# Fitting a nanobody to the helical patch around W51

W51 is the only tryptophan in the site this nanobody faces. It sits on a helical surface of a YaaL family protein from a Clostridiaceae bacterium. Around it lie greasy and aromatic residues (L52, F58, M74, Y81, L85), with charged ones threaded between them: acidic E59 and E78, basic K48, K75, R86 and K89. A loop adds P10, I14, K15 and P16. A binder here has to satisfy both grease and charge.

The structures and the binding outcomes below all come from a structure prediction model; none was measured in a laboratory.

The target sequence: MGAELVKYGPGNSIKPKSVKRPVFRRSRASAALTCEERHIIDAALRAKEEWLEAGINFEQVTDELLVDYYTYRMKACESKYTYFLRLAKTKGLSHYLQV

The starting nanobody: QVQLQESGGGLVQAGGSLRLSCAASGTTFPSLYDGWYRQAPGKQREWVAGIDIADDAEYADFVKGRFTISRDNAKNTVFLQMNSLKPEDTAVYYCNRRILWLPPSDNPWGKGTQVTVSS

Computed backbone of the complex, before any changes:
């Protein structure tokens, strides 16, 4: 387990580091989050982590059935992440989920 | 492994249009974010437009209303429709893809496509 977004290093791209990643929607300042809002953020972040783990396993397996399993698991995690990302955007929370 | 190839650049008169394409190969995994950037001679590379996995598009102020980013997932290709082009839009245009399992420094860049807008 354990491959993740930052496995090969922290930070931004090595080419024009000054390019700022935009936030699509105006985000709420760091006000206190409701339980529902925290759940949305946590669900998205968990789905992203599960997606990464499935991708690592997909690259390691050779058995045809395990390849199928991890392929479907990655698609499920992608859908879950995308769903909660869209929900977060409608609530002005997208800055917690910067891609 | 993942490779990006830009195309669609060229020479066009002011007021004209071009459509840039960025085709990705080497993976079928969806992109978290695709961005278009440009670099004019002697200037730093600057962000132009981006589209995320949720299909939300965003644009730099200097191209507002003139450029449109879009994506065709079946072709694994991102587009930049550039209308009402101005001489100051002259630059090499690059695409960059954010891939979930790569650190940001390893996210692939295309080789770039030259756009030249004459008066």
């Amino acid at each position: 387990m354990g491959a993740e977004l930052v496995k090969y290093g922290p930070g931004n791209s090595i080419k024009p580091k000054s390019v700022k990643r935009p936030v699509f929607r105006r985000s709420r300042a760091s006000a206190a989050l409701t339980c529902e809002e925290r759940h949305i953020i946590d669900a998205a972040l968990r789905a992203k982590e599960e997606w990464l783990e499935a991708g690592i396993n997909f690259e390691q397996v050779t058995d045809e059935l395990l390849v199928d399993y991890y392929t479907y698991r990655m698609k499920a995690c992608e859908s879950k992440y995308t769903y909660f990302l869209r929900l977060a955007k409608t609530k002005g929370l997208s800055h917690y989920l910067q891609v | 492994q993942v490779q990006l190839q830009e195309s669609g650049g060229g020479l066009v008169q002011a007021g004209g249009s071009l459509r840039l394409s960025c085709a990705a190969s080497g993976t079928t995994f969806p992109s978290l974010y695709d961005g278009w950037y440009r670099q004019a001679p002697g200037k730093q590379r600057e962000w132009v437009a981006g589209i995320d996995i949720a299909d939300d598009a965003e644009y730099a102020d200097f191209v507002k209303g003139r450029f449109t980013i879009s994506r065709d997932n079946a072709k694994n290709t991102v587009f930049l429709q550039m209308n009402s082009l101005k001489p100051e839009d002259t630059a090499v245009y690059y695409c960059n893809r954010r891939i979930l399992w790569l650190p940001p420094s390893d996210n692939p860049w295309g080789k770039g496509t030259q756009v030249t807008v004459s008066s």

Residues are numbered sequentially along each chain, so the nanobody numbers follow no antibody scheme. The starting nanobody has no reliably predicted placement on the target, so its contacts can't be described. Each design below is compared with the working design, meaning the best one up to that point.

## P30H

The first design carries one substitution, P30H, in CDR1 of the binder. With P30H, the binder is expected to bind more tightly, and it becomes the working design. There is no trustworthy earlier contact for P30, but H30 now rests against the target's E78 and hydrogen-bonds to it. Histidine is polar and can carry positive charge, which probably suits an acidic neighbor better than proline does.

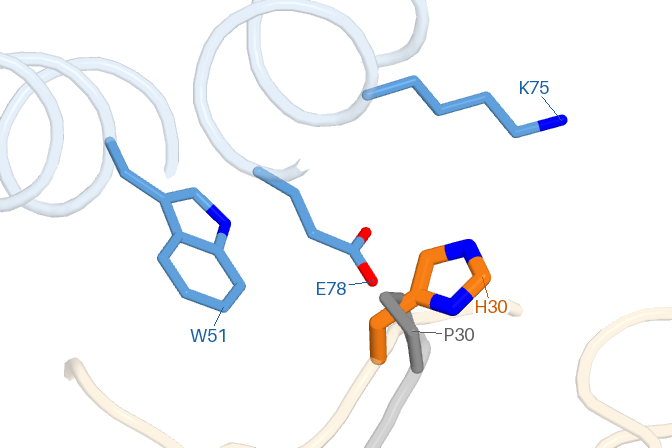
Close-up of P30H, with the old side chain in gray, the new one in orange and target residues W51, K75 and E78 in blue. Only one of the repeated predictions is pictured each time, with dashes for its possible hydrogen bonds; the text counts only contacts that most of the models share.

## R98L

Next comes R98L, in CDR3. The substitution appears strongly detrimental to predicted binding, so the working design keeps R98. That arginine makes only slight contact with the target's N12 and S13, and with leucine the model no longer finds a dependable placement at all. Leucine has nothing polar to offer these two polar residues, which may be part of the problem, though losing such a light contact hardly explains so large a drop.

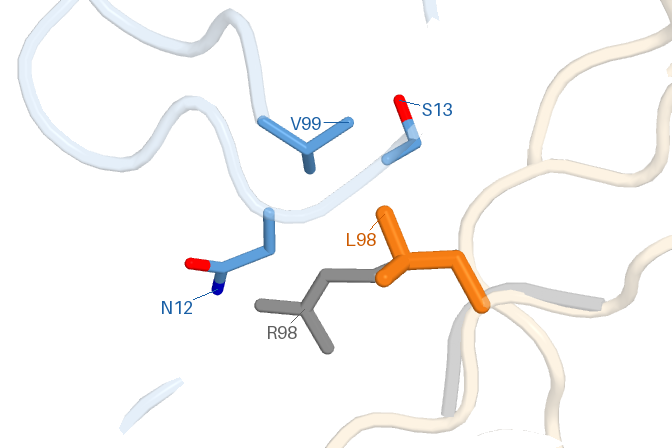
Close-up of R98L, laid onto the earlier design's pose, with target residues N12, S13 and V99.

## W101R

W101, also in CDR3, lies against the target's W51, G55, E59 and M74 and hydrogen-bonds to E59. Here it becomes arginine. The W101R variant showed essentially unchanged predicted binding, and it is not carried forward. R101 gives up the broad aromatic contact but forms a salt bridge with E59. Elsewhere the binder moves, losing A54's contact with K89, D55's salt bridge with R86 and L100's contact with L52. The new charge pairing plausibly offsets these losses.

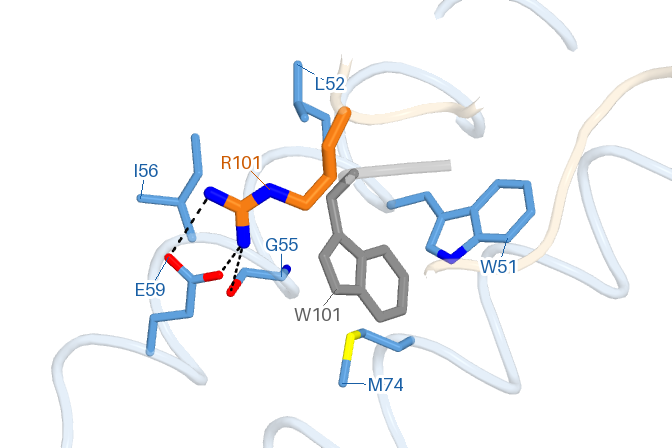
Close-up of W101R, with target residues W51, L52, G55, I56, E59 and M74.

## I53L, W101F, P104G and N107S

This design makes four substitutions at once: I53L in CDR2, and W101F, P104G and N107S in CDR3. Against the target, it is predicted to perform far worse than the working design, which stays as it was. Before the change, I53 touches W51, E78 and Y81, and W101 holds the contacts described above, while P104 and N107 have no lasting contact with the target. Afterward no reliable placement remains. Phenylalanine is aromatic but can't make tryptophan's side-chain hydrogen bond, a possible weakness, yet the four changes can't be separated.

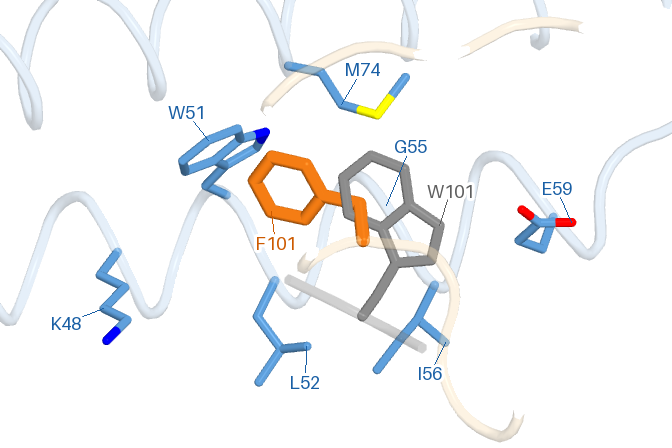
Close-up of W101F, laid onto the earlier design's pose, with target residues K48, W51, L52, G55, I56, E59 and M74.

## L32I

L32 sits in CDR1 and touches the target's W51. The substitution is L32I, a swap between two greasy side chains of the same size. With L32I, the binder is expected to bind more tightly, and the change is carried forward. I32 still meets W51 and now also reaches L5 and Y81. The binder resettles slightly, and framework residue W47 loses its contact with P16. Isoleucine's branched shape may simply fit this greasy pocket better.

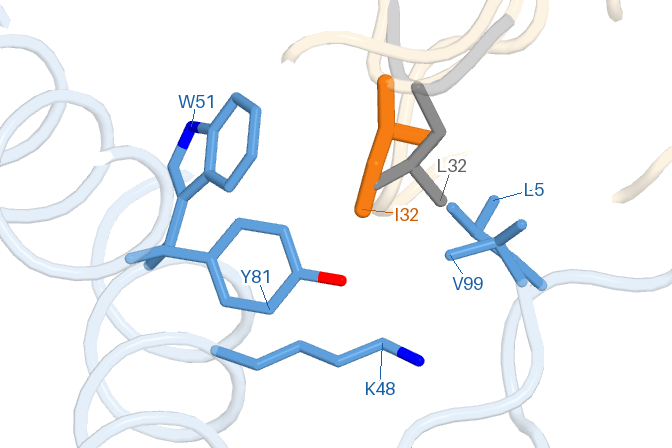
Close-up of L32I, with target residues L5, K48, W51, Y81 and V99.

## S105G

S105, in CDR3, has no lasting contact with the target. Replacing it with glycine, S105G, appears inconsequential for predicted binding, and the serine stays. Glycine makes no contact either, although the binder's placement changes somewhat. With no side chain engaged before or after, a neutral result is unsurprising.

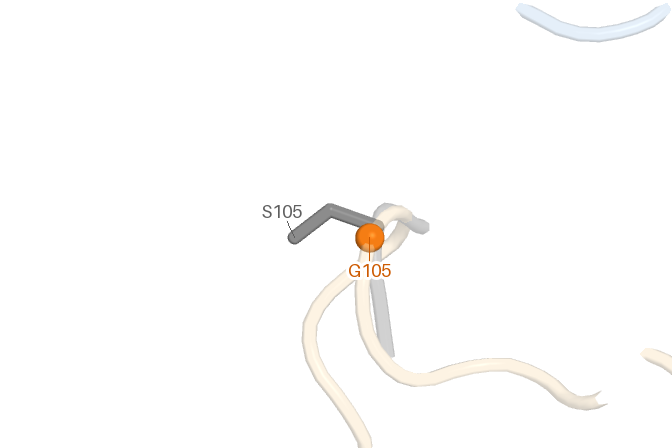
Close-up of S105G, with the old binder laid onto the new pose and no target residue near enough to draw.

## W101N

W101 changes again, this time to asparagine. The W101N variant showed sharply reduced predicted binding, and W101 is kept. Tryptophan's contacts with W51, G55, E59 and M74, along with its hydrogen bond to E59, give way to a complex the model can't place with confidence. Asparagine is polar but small and uncharged. It has neither tryptophan's greasy surface nor the charge that lets arginine pair with E59, which may be why it fares worse than W101R.

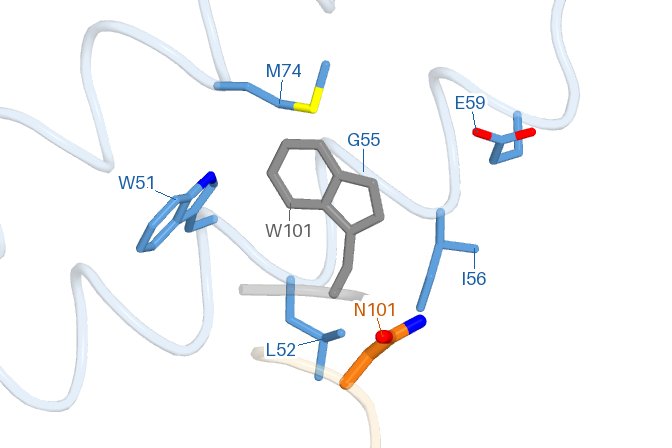
Close-up of W101N, with target residues W51, L52, G55, I56, E59 and M74.

## A54N

A54, in CDR2, nestles against the target's L85 and K89. Here it becomes asparagine. Against the target, the A54N variant is predicted to perform far worse than the working design, so alanine remains. The model finds no dependable placement for the variant. A likely reason is that asparagine puts a larger, polar group where a small, greasy one had been sitting beside L85.

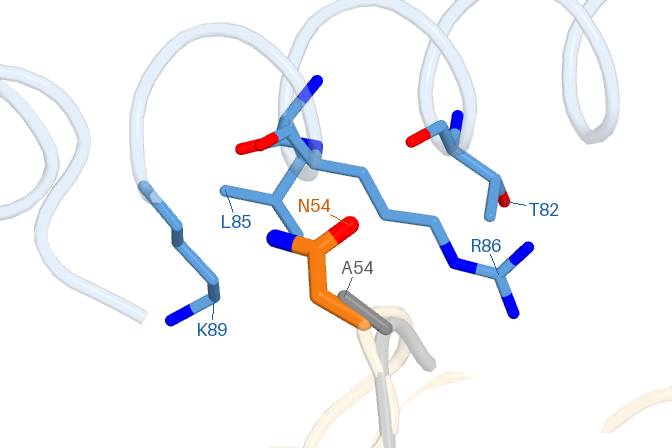
Close-up of A54N, laid onto the earlier design's pose, with target residues T82, L85, R86 and K89.

## F29N

F29, in CDR1, rests on the target's F58 and M74, and the substitution is F29N. With it, the binder is expected to bind about as tightly as before, and F29 is retained. N29 has no lasting contact of its own. The binder shifts, and neighboring H30 trades its packing against E78 for contact with M74. That new contact may make up for some of the lost grease, but the contacts don't fully explain why removing an aromatic ring costs so little here.

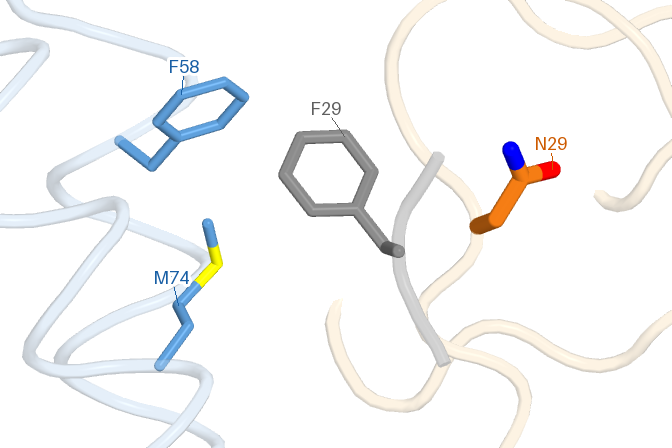
Close-up of F29N, with target residues F58 and M74.

## A54M

A54 is replaced once more, now by methionine, which is larger but still greasy. A54M appears detrimental to predicted binding, though less severely than A54N, and alanine stays. M54 actually touches more of the target, adding T82 and R86 to L85 and K89, and I32 gains contact with K48. In the shifted placement, however, D55 loses its salt bridge with R86. The extra bulk may be costing the binder that charge pair.

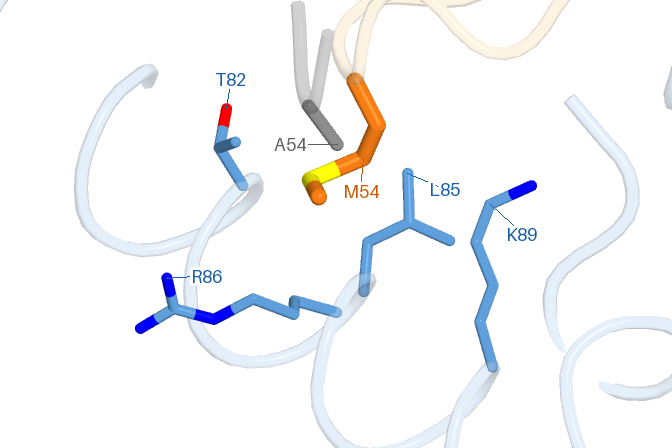
Close-up of A54M, with target residues T82, L85, R86 and K89.

## N107Q

N107, in CDR3, makes at most a glancing contact with the target's Y8. The substitution is N107Q, which lengthens the side chain but keeps its amide. The N107Q variant showed improved predicted binding, and Q107 joins the working design. Yet Q107 has no lasting contact with the target, and the binder's placement changes only in ways that leave the cause unclear. The contacts don't explain this gain.

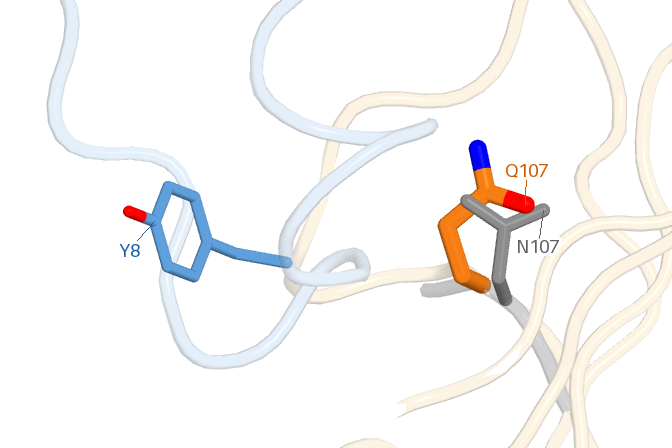
Close-up of N107Q, with target residue Y8.

## S31G, D56F, A57P and R98N

Four substitutions arrive together: S31G in CDR1, D56F and A57P in CDR2, and R98N in CDR3. Against the target, this design is predicted to perform better than the working design, and all four are carried forward.

S31 had only a faint contact with W51, and G31 has none. D56 paired with K89 through a salt bridge; F56 instead lays its ring against R86 and K89. Position 57 touches nothing in either form. R98 had rested on L5, while N98 stands clear of the target. Elsewhere, T28 gains a hydrogen bond to K75 and F29 reaches T71 and K75, while A54 loses K89 and D55 loses its salt bridge with R86. An aromatic ring can sit well on the long side chains of arginine and lysine, so F56 may help, but nothing here isolates it from the other three.

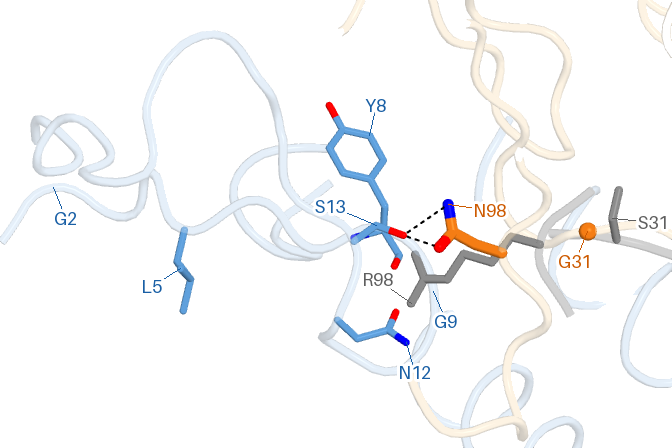
Close-up of R98N and S31G, with target residues G2, L5, Y8, G9, N12 and S13.

## I53M

I53, in CDR2, sits against the target's E78, Y81 and T82. Here it becomes methionine. With I53M, the binder is expected to bind less tightly, and isoleucine stays. M53 keeps all three contacts and adds W51, and Y33 gains contact with V6, but F56 loses its hold on R86. Methionine is more flexible than isoleucine, so holding it in place may cost more than the added contact returns.

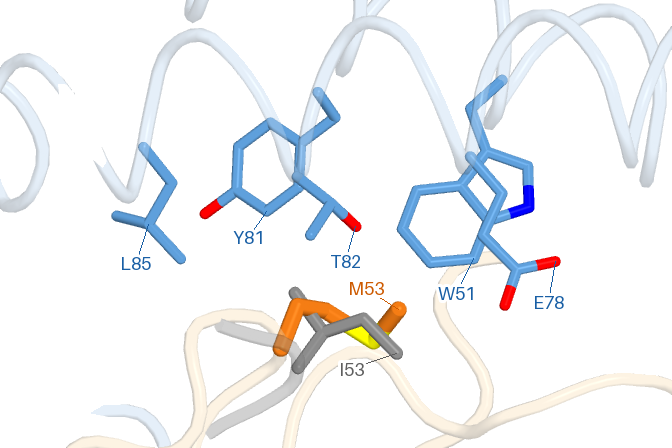
Close-up of I53M, with target residues W51, E78, Y81, T82 and L85.

## S105G, on the updated design

S105G now returns in the new sequence background. It again appears inconsequential for predicted binding, and S105 is kept. Neither serine nor glycine has a lasting contact with the target, despite some movement of the binder. The repeat suggests that this position doesn't depend on its side chain.

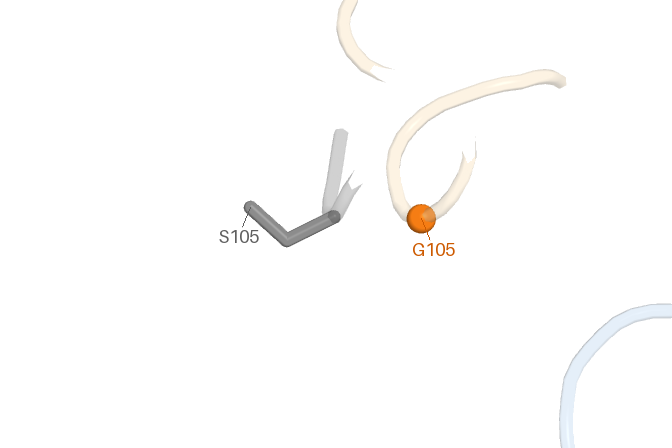
Close-up of S105G in the updated design, with no target residue near enough to draw.

## H30L, Y33V, F56Q and L100Y

This design combines H30L and Y33V in CDR1, F56Q in CDR2 and L100Y in CDR3. It showed sharply reduced predicted binding, and none of the four is kept.

H30 had both rested on E78 and hydrogen-bonded to it; L30 keeps only a hydrogen bond from its backbone. F56 had covered R86 and K89, whereas Q56 reaches K89 alone. Y100 retains L100's contacts with K48, W51 and L52, and V33 adds just a light touch on V99. T28's hydrogen bond to K75 and A54's contact with R86 also disappear. The weakened grip on E78 is one plausible cause, but the substitutions can't be told apart.

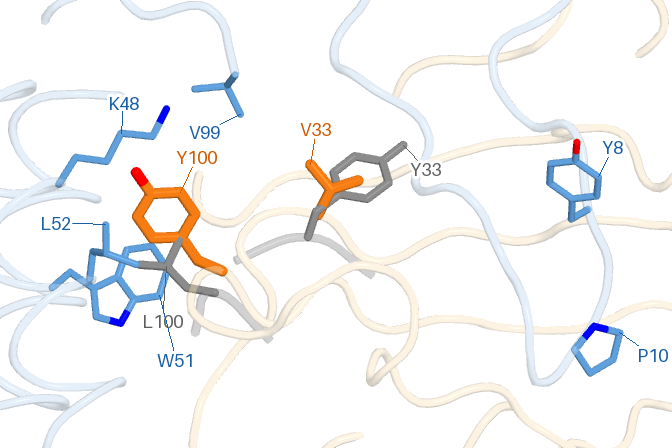
Close-up of L100Y and Y33V, with target residues Y8, P10, K48, W51, L52 and V99.

## Y33A

Y33, in CDR1, has no lasting contact with the target in the working design. Cutting it back to alanine gives Y33A. Against the target, this variant is predicted to perform on par with the working design, which keeps its tyrosine. A33 makes no contact either, though the binder shifts a little. The side chain is probably not contributing much directly.

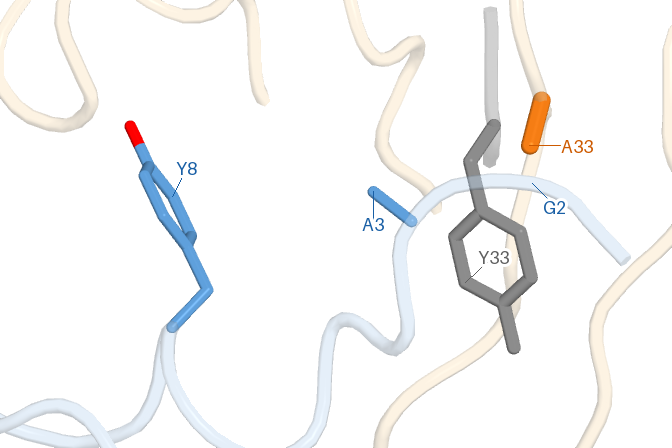
Close-up of Y33A, with target residues G2, A3 and Y8.

## W101V

W101 now becomes valine, a small greasy residue. With W101V, the binder is expected to bind far less tightly, and tryptophan stays. V101 still touches W51, G55 and M74 but loses E59, both the contact and the hydrogen bond. W47 picks up P10, while T28 loses its hydrogen bond to K75 and F29 loses T71 and K75. Grease alone seems insufficient beside E59, which fits the contrast with arginine at this position.

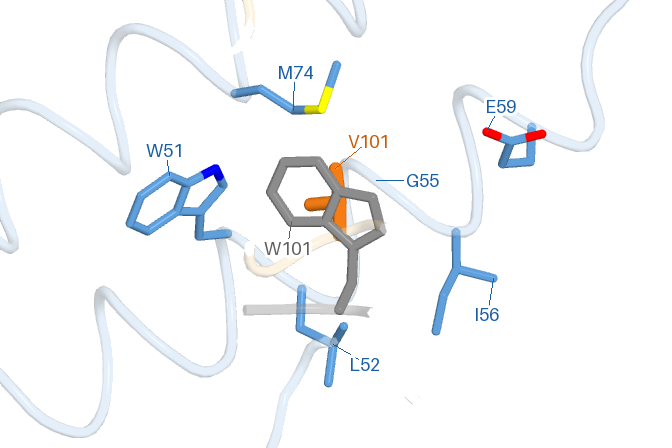
Close-up of W101V, with target residues W51, L52, G55, I56, E59 and M74.

## D52S, E58Y, N96M and L100M

This design changes D52S and E58Y in CDR2, and N96M and L100M in CDR3. Together they appear strongly detrimental to predicted binding, and the working design is unchanged. Before, D52 touches L85 and forms a salt bridge with K89, E58 forms one with K15, and L100 lies on K48, W51 and L52; N96 has no lasting contact. Afterward the model gives no trustworthy placement. Removing two acidic residues that face lysines is a likely contributor, though the group can't be untangled.

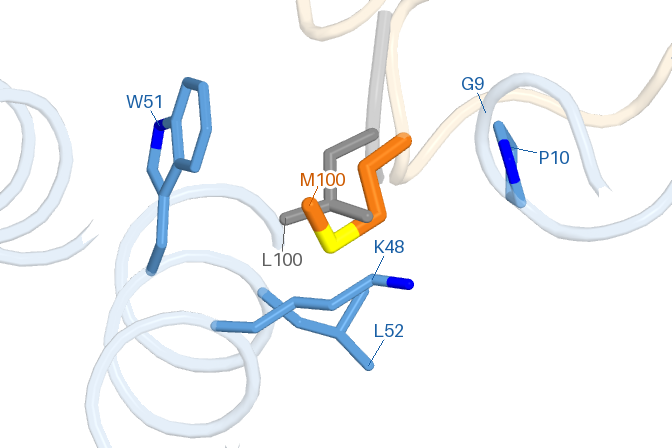
Close-up of L100M, laid onto the earlier design's pose, with target residues G9, P10, K48, W51 and L52.

## The design that comes out ahead

The best design overall is the one that carries P30H, S31G, L32I, D56F, A57P, R98N and N107Q. It is predicted to bind far better than the starting nanobody, and its placement on the target is now predicted with confidence.

The final sequence: QVQLQESGGGLVQAGGSLRLSCAASGTTFHGIYDGWYRQAPGKQREWVAGIDIADFPEYADFVKGRFTISRDNAKNTVFLQMNSLKPEDTAVYYCNRNILWLPPSDQPWGKGTQVTVSS

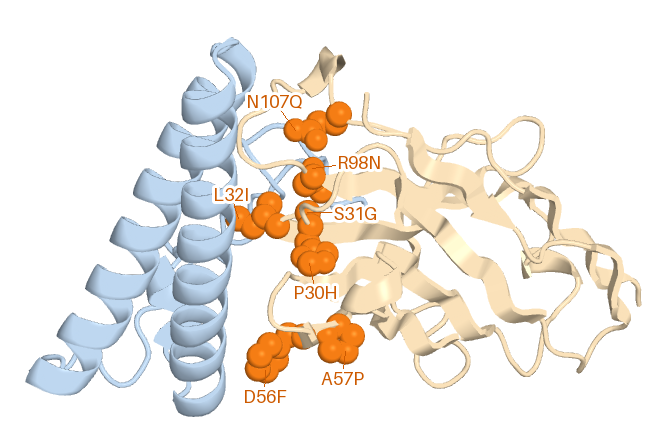
The whole final complex, with the target in pale blue, the binder in pale orange and the side chains that differ from the start as orange spheres.

## What this target wants from a binder

The predictions favor a greasy center with charged or polar partners around it. W101 is the clearest anchor: it covers W51, G55 and M74 and also engages E59. Arginine holds up there by pairing with E59, while asparagine and valine are both predicted to be far worse. The position seems to need an interaction with E59, not just bulk or polarity.

Around W51 and Y81, compact branched grease does well. Isoleucine is favored over leucine at 32 and over methionine at 53. L100 adds contact with K48, W51 and L52, but its replacements were tried only in groups. Position 54 is best kept small, since both larger side chains are predicted to hurt.

At position 30, histidine suits acidic E78. On the basic side, D52 pairs with K89 and E58 with K15, and keeping those acids looks prudent, although their loss was tested only in company. F56 lies across R86 and K89, with support that also comes only from grouped changes. F29 touches F58, T71, M74 and K75 in the final design, but its replacement by asparagine was neutral in an earlier one, so its importance is unsettled.

Avoid leucine at 98; asparagine is acceptable there as part of the winning group. Positions 33 and 105 tolerate trimming, which leaves them free for other needs. Glutamine at 107 is favored for reasons the contacts don't reveal, a reminder that not every predicted gain can be read from the interface.